# Side-chain substitutions in a nanobody directed at coenzyme PQQ synthesis protein D

An arginine projects from a β-strand of coenzyme PQQ synthesis protein D from Pelotomaculum, between a second arginine and a glutamate. Nearby hydrophobic side chains and charged loops complete the site, and the binder is a nanobody. Every structure and binding outcome described here is computed from predicted interfaces, not measured.

Target sequence: MKPDSRYALRAGTRFRHEDFGGIVYQRDADRLHIIRSRLAVRLLTLAGTGTVNEIAAGLAAGSSNEKAVRDRVLEALCRLEELGIIYEIQHLDNAAEGAGMPDLADHRQV

Starting nanobody, numbered sequentially: QVQLQESGGGLVQAGGSLRLSCAASGSTSDIFLMGWYRQAPGKQREFVAISIGTYPYYAGSVKGRFTISRDNAKNTVYLQMNSLEPEDTAVYYCNVETDSGDYWGQGTQVTVSA

Computed backbone of the complex, before any changes:
């Protein structure tokens, strides 16, 4: 996922907060994911609020090791994308190349 | 708008069983999940079980003892509670989430005596 990109929940995907973390359900695939990672819950909550860089910087701010926090954010986003929970939005940032929804490769681990 | 009718609570001895029911009526065509939460005196409301798509999912403290089931024709969710323990004593709330909102029952008391 590019640092200057945004991300969103894939179409037909719903996320619900729970006291243990969160639940992701994908109706078309009838797939349930249980989210226990506090970072992953934060990243799902923050979807569409900024670029990957902006979100990572915000989460790393005030940390004793900002690089480590940024690296964990990127890893978590990569995993969420591989599971098919989120996708990269390149529409406005790359309008010249992507005049429609990006055609992302399916990296889901079932 | 969704209306919820809960039933099945009561007093039972430890090791006993109860079955809770919650019937949803009204605008029920877009139900996303149906589930059960509970609140003991002086504690926060906690997750017990949900039914979503083809999945049940349970809190660790009730897994293996409680079974959630759903009758989609009646828009009714059930919670079969077996091997009840005094720590299961709480008000149990039915929850239904639809595309238009999140709906909660009035709660039903479950009391498990030692």
């Amino acid at each position: 996922m590019k640092p200057d990109s945004r991300y969103a929940l894939r179409a037909g995907t719903r996320f619900r907060h729970e006291d243990f973390g969160g639940i992701v359900y994908q109706r078309d695939a009838d797939r349930l994911h249980i989210i226990r990672s506090r970072l992953a819950v934060r990243l799902l909550t923050l979807a569409g609020t900024g670029t990957v860089n902006e979100i990572a910087a915000g989460l790393a701010a005030g940390s004793s090791n900002e690089k480590a926090v940024r690296d964990r954010v990127l890893e978590a986003l990569c995993r969420l994308e591989e599971l098919g929970i989120i996708y990269e939005i390149q529409h406005l940032d790359n309008a010249a190349e992507g005049a429609g929804m990006p055609d992302l490769a399916d990296h889901r681990q079932v | 708008q969704v209306q919820l009718q809960e039933s099945g609570g009561g007093l039972v001895q430890a090791g006993g069983s109860l079955r809770l029911s919650c019937a949803a009526s009204g605008s029920t065509s877009d139900i996303f999940l149906m589930g059960w939460y509970r609140q003991a005196p002086g504690k926060q409301r906690e997750f017990v079980a949900i039914s979503i798509g083809t999945y049940p999912y349970y809190a660790g403290s009730v897994k293996g003892r409680f079974t959630i089931s759903r009758d989609n024709a009646k828009n009714t969710v059930y919670l079969q509670m077996n091997s009840l323990e005094p720590e299961d004593t709480a008000v149990y709330y039915c929850n239904v989430e639809t595309d238009s909102g999140d709906y909660w029952g009035q709660g039903t008391q479950v009391t498990v005596s030692a």

That arginine is the target's R16, initially met by the binder's L33 in CDR1, Y37 in the framework, and N95, E97 and D102 in CDR3. CDR2 covers the target's I23, Y25, L32 and I34 and reaches its D30 and R36. Each round modifies the best design so far, called the parent.

Round 1. The substitution is N to Q at position 95, in CDR3, and predicted affinity decreases sharply. Glutamine keeps the hydrogen bond to the target's R16, but the binder's D102 loses its salt bridge there. The longer amide may disturb the arrangement around the arginine. The parent is retained.

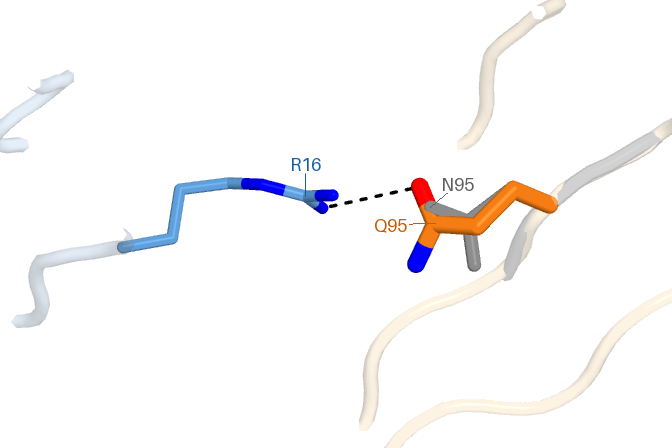
N to Q at position 95 beside target R16, with the old binder laid onto the new pose (old side chain gray, new orange, target residues blue). These views use one predicted model apiece and draw its polar contacts as dashes; the text follows the consensus of the predictions, so the two can differ.

Round 2. The substitutions are I to M at position 52, Y to W at 57, T to Y at 98 and D to S at 102. Predicted binding is much weaker, and the variant is discarded. The replaced residues had packed against the target's Y25, L32, F20 and I34 and engaged its R36 and R16. No reliable pose emerges, so the cause is unresolved.

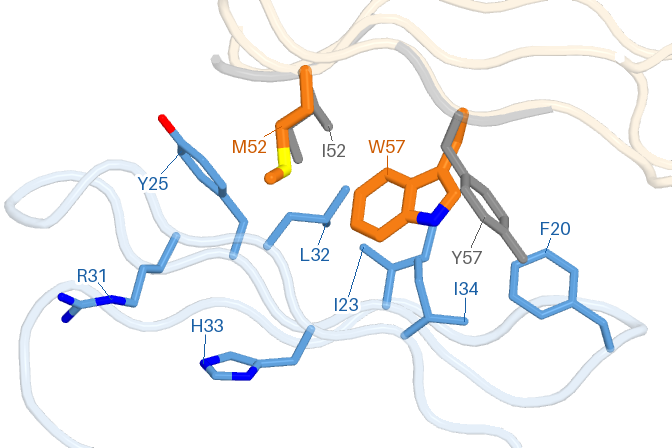
Y to W at position 57 and I to M at 52, laid onto the earlier pose near target F20, Y25, L32 and I34.

Round 3. With E to D at position 97, predicted affinity increases. Aspartate preserves the salt bridges to the target's R14 and R16 and adds packing against R16. The shorter side chain probably supplies the same charge with a closer fit. This variant becomes the parent.

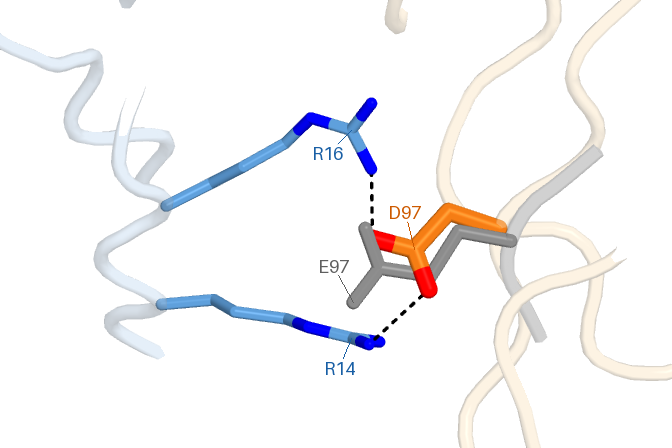
E to D at position 97, with target R14 and R16.

Round 4. Combining L to N at position 33 with Y to R at 55 gives a large predicted loss. Leucine had rested against the target's R16, and tyrosine against its Y25 and D30 to L32. Both replacements give up nonpolar surface, a possible cause, although the variant cannot be placed with confidence. Neither is kept.

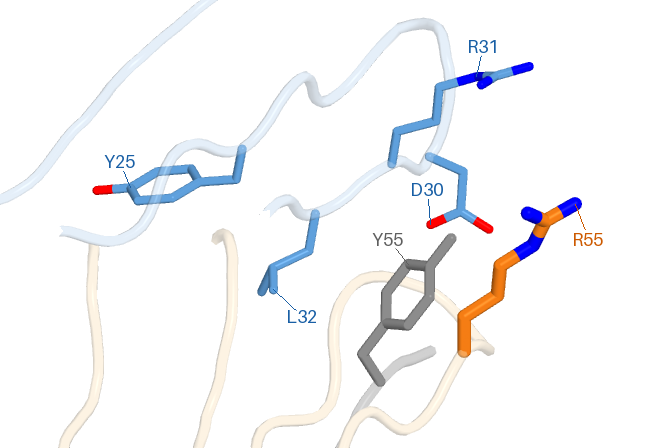
Y to R at position 55, with target Y25, D30, R31 and L32.

Round 5. This round makes L to E at position 33, Y to F at 57, D to W at 97 and T to E at 98. The modelled interface deteriorates severely, and the parent stands. The changes remove the hydroxyl facing the target's R36 and the acid that bridged its R14 and R16. With no dependable pose, their effects cannot be separated.

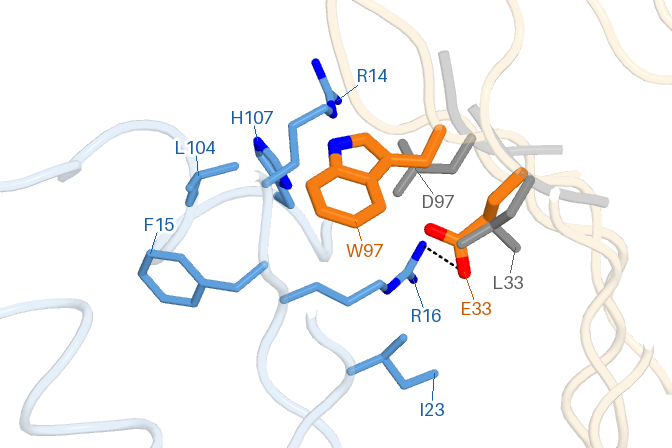
D to W at position 97 and L to E at 33, near target R14, F15, R16 and I23.

Round 6. After D to Q at position 97, predicted affinity is lower. The neutral amide packs on and hydrogen-bonds to the target's R16 but forms no salt bridges, and contacts with the target's D19, F20 and R14 lapse elsewhere. Since glutamate and aspartate both do better, charge appears to matter. Aspartate stays.

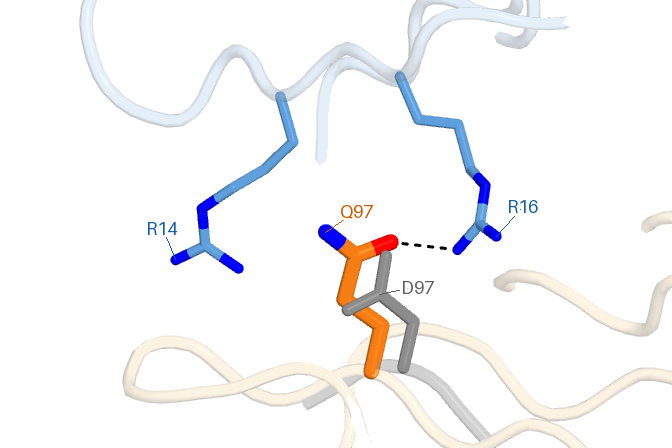
D to Q at position 97, with target R14 and R16.

Round 7. The substitutions are F to W at position 32, I to V at 50, T to R at 54 and Y to H at 55, and predicted binding is stronger. Tryptophan extends packing from the target's R14 and Y25 to its F15 and R16, while valine remains peripheral to its I23. Arginine forms a salt bridge with the target's D30, and histidine keeps the hydrogen bond to that residue's backbone while covering less surface. The broader CDR1 contact may offset salt bridges lost from the binder's D97 to R14 and D102 to R16, but no substitution is isolated. All are carried forward.

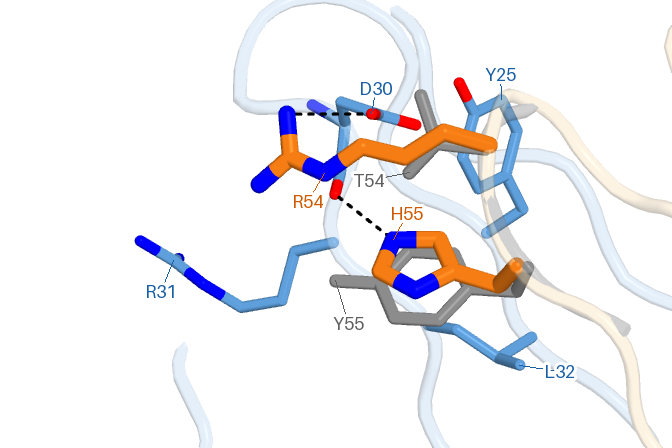
Y to H at position 55 and T to R at 54, with target Y25, D30, R31 and L32.

Round 8. The reversions V to I at position 50, R to T at 54 and H to Y at 55 accompany T to D at 98. Predicted affinity decreases, so the parent remains. Packing on the target's I23 and R31 returns, but the salt bridge to its D30 goes, as does contact between the binder's I52 and the target's L32. The new aspartate finds no stable partner, and the contacts identify no single cause.

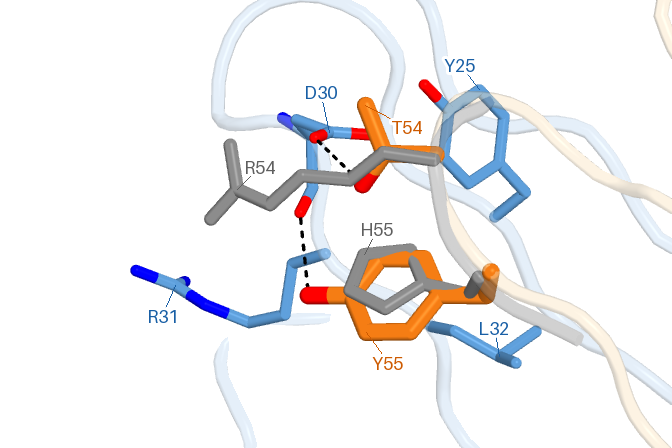
H to Y at position 55 and R to T at 54, with target Y25, D30, R31 and L32.

Round 9. D to W at position 99 yields a predicted loss. The indole spreads over the target's G12, T13, R14 and R27, replacing a salt bridge to R14. The binder's D97 regains its own bridge to R14, yet this exposed spot seems better served by charge than by bulk. D99 is kept.

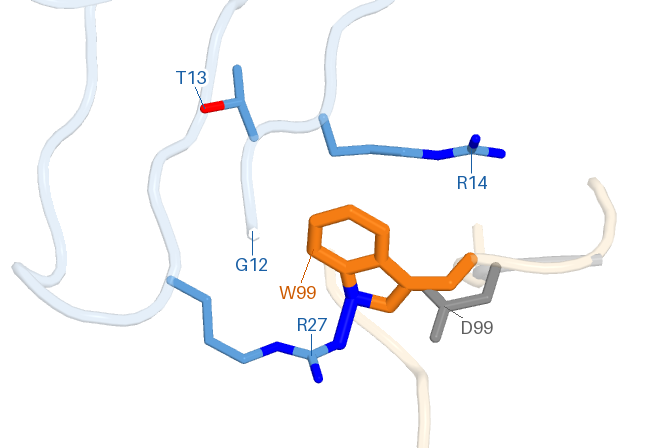
D to W at position 99, with target G12, T13, R14 and R27.

Round 10. With I to V at position 52 and R to T at 54, the modelled interface improves. Valine still packs against the target's Y25 and L32, while contact with its I23 passes to the binder's V50. Threonine exchanges the salt bridge to the target's D30 for backbone and side-chain hydrogen bonds. The smaller pair may let CDR2 seat more closely, and both enter the parent.

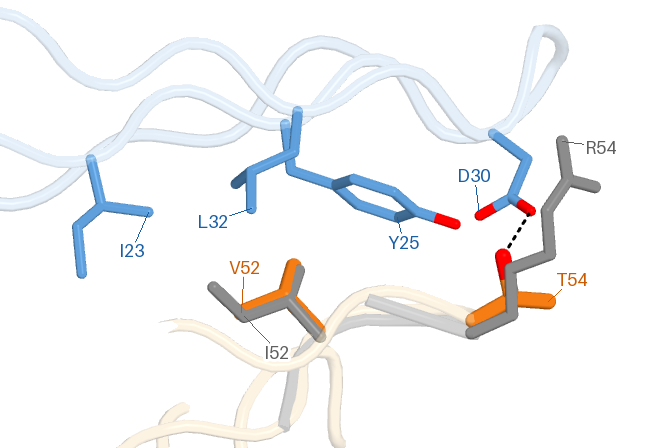
I to V at position 52 and R to T at 54, with target I23, Y25, D30 and L32.

Round 11. The substitutions are L to F at position 33, Y to F at 57, N to R at 95 and D to L at 97. Predicted affinity is far lower, and all are rejected. Arginine brings positive charge close to the target's R16 just as leucine removes the countercharge, a likely source of repulsion. F33 only grazes the target, F57 cannot hydrogen-bond to its R36, and the binder's Y37 loses its bond to R16.

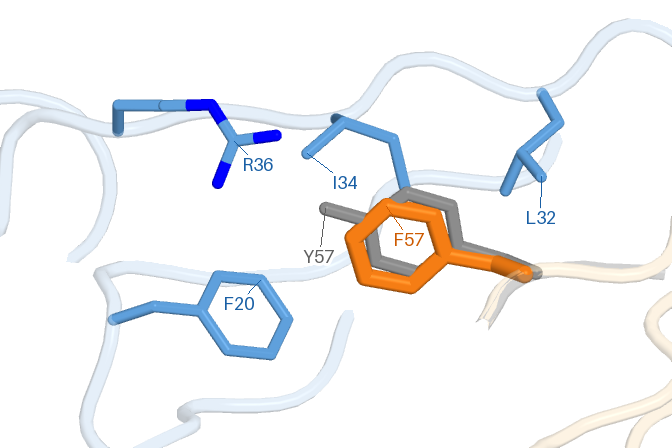
Y to F at position 57, with target F20, L32, I34 and R36.

Round 12. L to M at position 33, V to R at 52, G to N at 53 and Y to L at 57 together produce a large predicted loss. Arginine would place charge against the target's Y25 and L32, and leucine lacks the hydroxyl that reached its R36. These explanations are tentative because the pose is undetermined. The parent is unchanged.

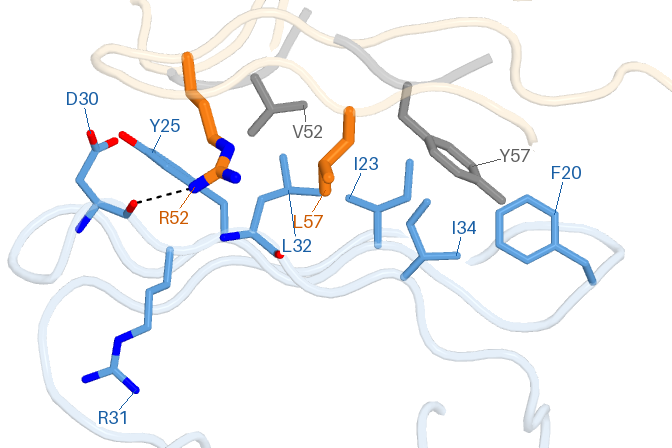
V to R at position 52 and Y to L at 57, near target F20, Y25, L32 and I34.

Round 13. D to Q at position 102 leaves predicted affinity essentially unchanged. Both side chains only brush the target's R16, so the charge apparently contributes little in this parent, which keeps its aspartate.

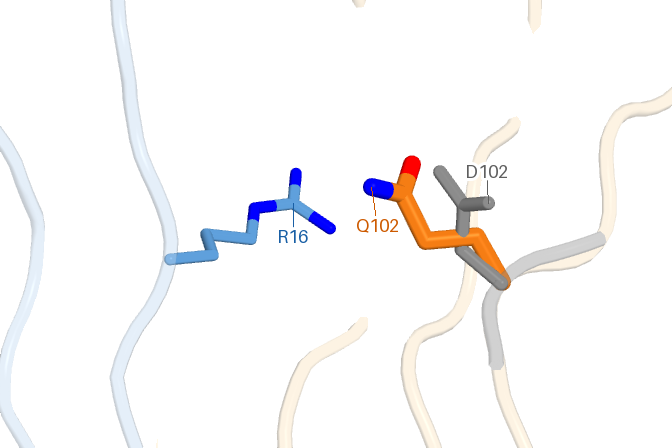
D to Q at position 102, with target R16.

Round 14. With L to F at position 33 and V to Y at 50, predicted binding is weaker. Phenylalanine adds contact with the target's R14, and tyrosine hydrogen-bonds to its R16 and E18. However, the binder's W32 leaves the target's F15 and R16 for G12 and R27, suggesting that the added rings crowd it out. Neither is adopted.

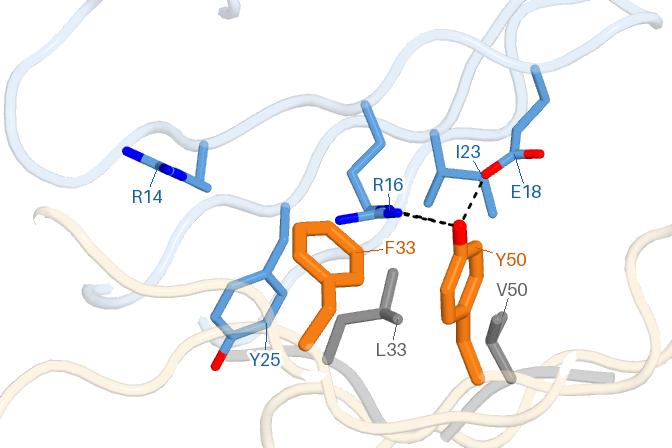
L to F at position 33 and V to Y at 50, with target R14, R16, E18, I23 and Y25.

Round 15. Pairing G to S at position 53 with D to Y at 97 makes the modelled interface deteriorate. Serine packs on the target's Y25 and hydrogen-bonds to its D30, but the binder's T54 loses its bonds there. Tyrosine lies against the target's R16 without a salt bridge, consistent with a preference for an acid at 97. The parent stands.

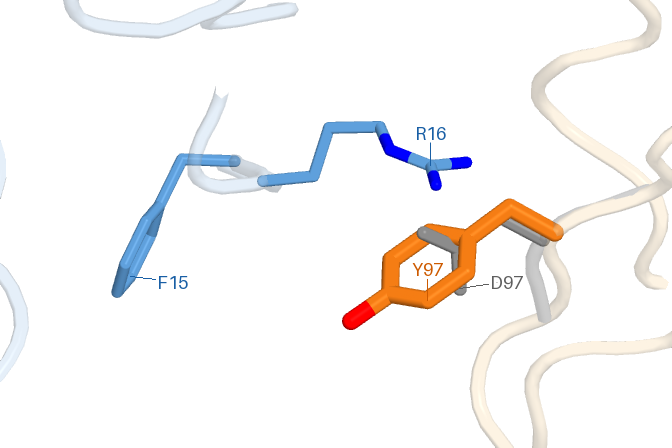
D to Y at position 97, with target F15 and R16.

Round 16. The substitutions are T to R at position 54 and H to R at 55, and predicted affinity decreases steeply. Despite their complementary charge, both arginines scarcely reach the target's D30, and the hydrogen bonds there vanish. The pose shifts, drawing the binder's W32 and L33 off the target's R16. An earlier parent accommodated R54, so R55 or the adjacent charges may be responsible. The pair is discarded.

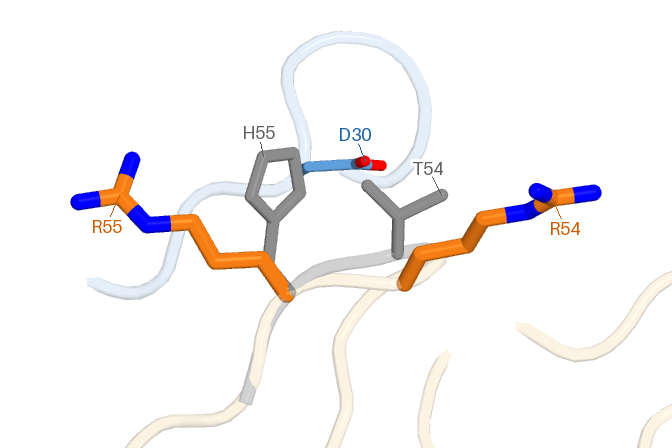
H to R at position 55 and T to R at 54 beside target D30, with the old binder laid onto the new pose.

Round 17. W to E at position 32 causes a large predicted loss. Glutamate forms a salt bridge with the target's R27 but abandons the packing on its R14, F15, R16 and Y25, and the binder's D97 loses its bridge to R16. A broad aromatic face evidently suits this patch better than charge. Tryptophan remains.

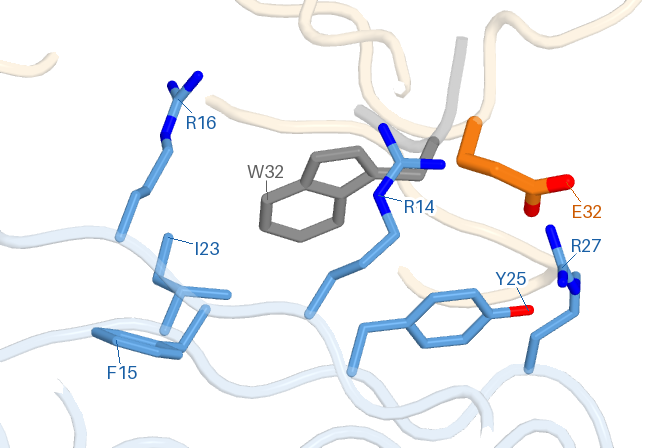
W to E at position 32, near target R14, F15, R16, Y25 and R27.

The best design overall comes from round 10 and differs from the start by W32, V50, V52, H55 and D97. Its interface is modelled confidently, and its predicted binding is much stronger than that of the starting nanobody.

Final sequence: QVQLQESGGGLVQAGGSLRLSCAASGSTSDIWLMGWYRQAPGKQREFVAVSVGTHPYYAGSVKGRFTISRDNAKNTVYLQMNSLEPEDTAVYYCNVDTDSGDYWGQGTQVTVSA

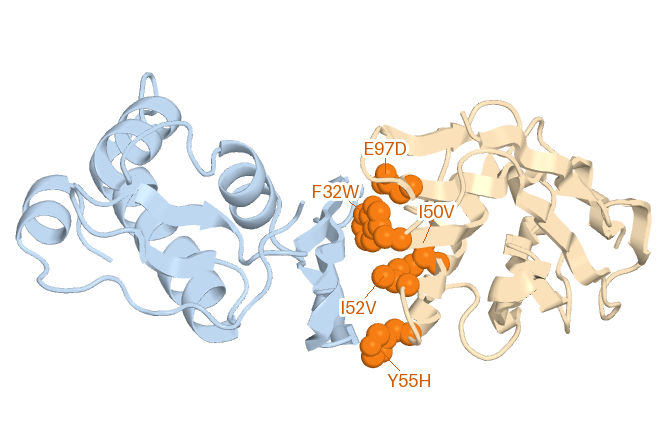
The final complex, with the target pale blue, the binder pale orange and side chains that differ from the start as orange spheres.

The predictions favor a binder that surrounds the target's R16, with an aromatic at position 32, preferably tryptophan, a short acid at 97, leucine at 33 and hydrogen bonds from Y37 and N95. The binder's D99 pairs with the target's R14, whereas position 102 appears tolerant in the final design. In CDR2, they favor small hydrophobic residues at 50 and 52 against the target's I23, Y25 and L32, and T54 and H55 as hydrogen-bonding partners for its D30. The binder's F47 and Y57 cover the target's F20, with Y57 also reaching I34 and R36. These CDR2 preferences, like that for L33, rest on combined substitutions and are less certain.

The predictions disfavor a longer side chain at 95, loss of the acid at 97 or 99, an acid at 32, added rings at 33 and 50 together, and adjacent arginines at 54 and 55. New contacts seem to offer little when they displace those already made to the target's R16.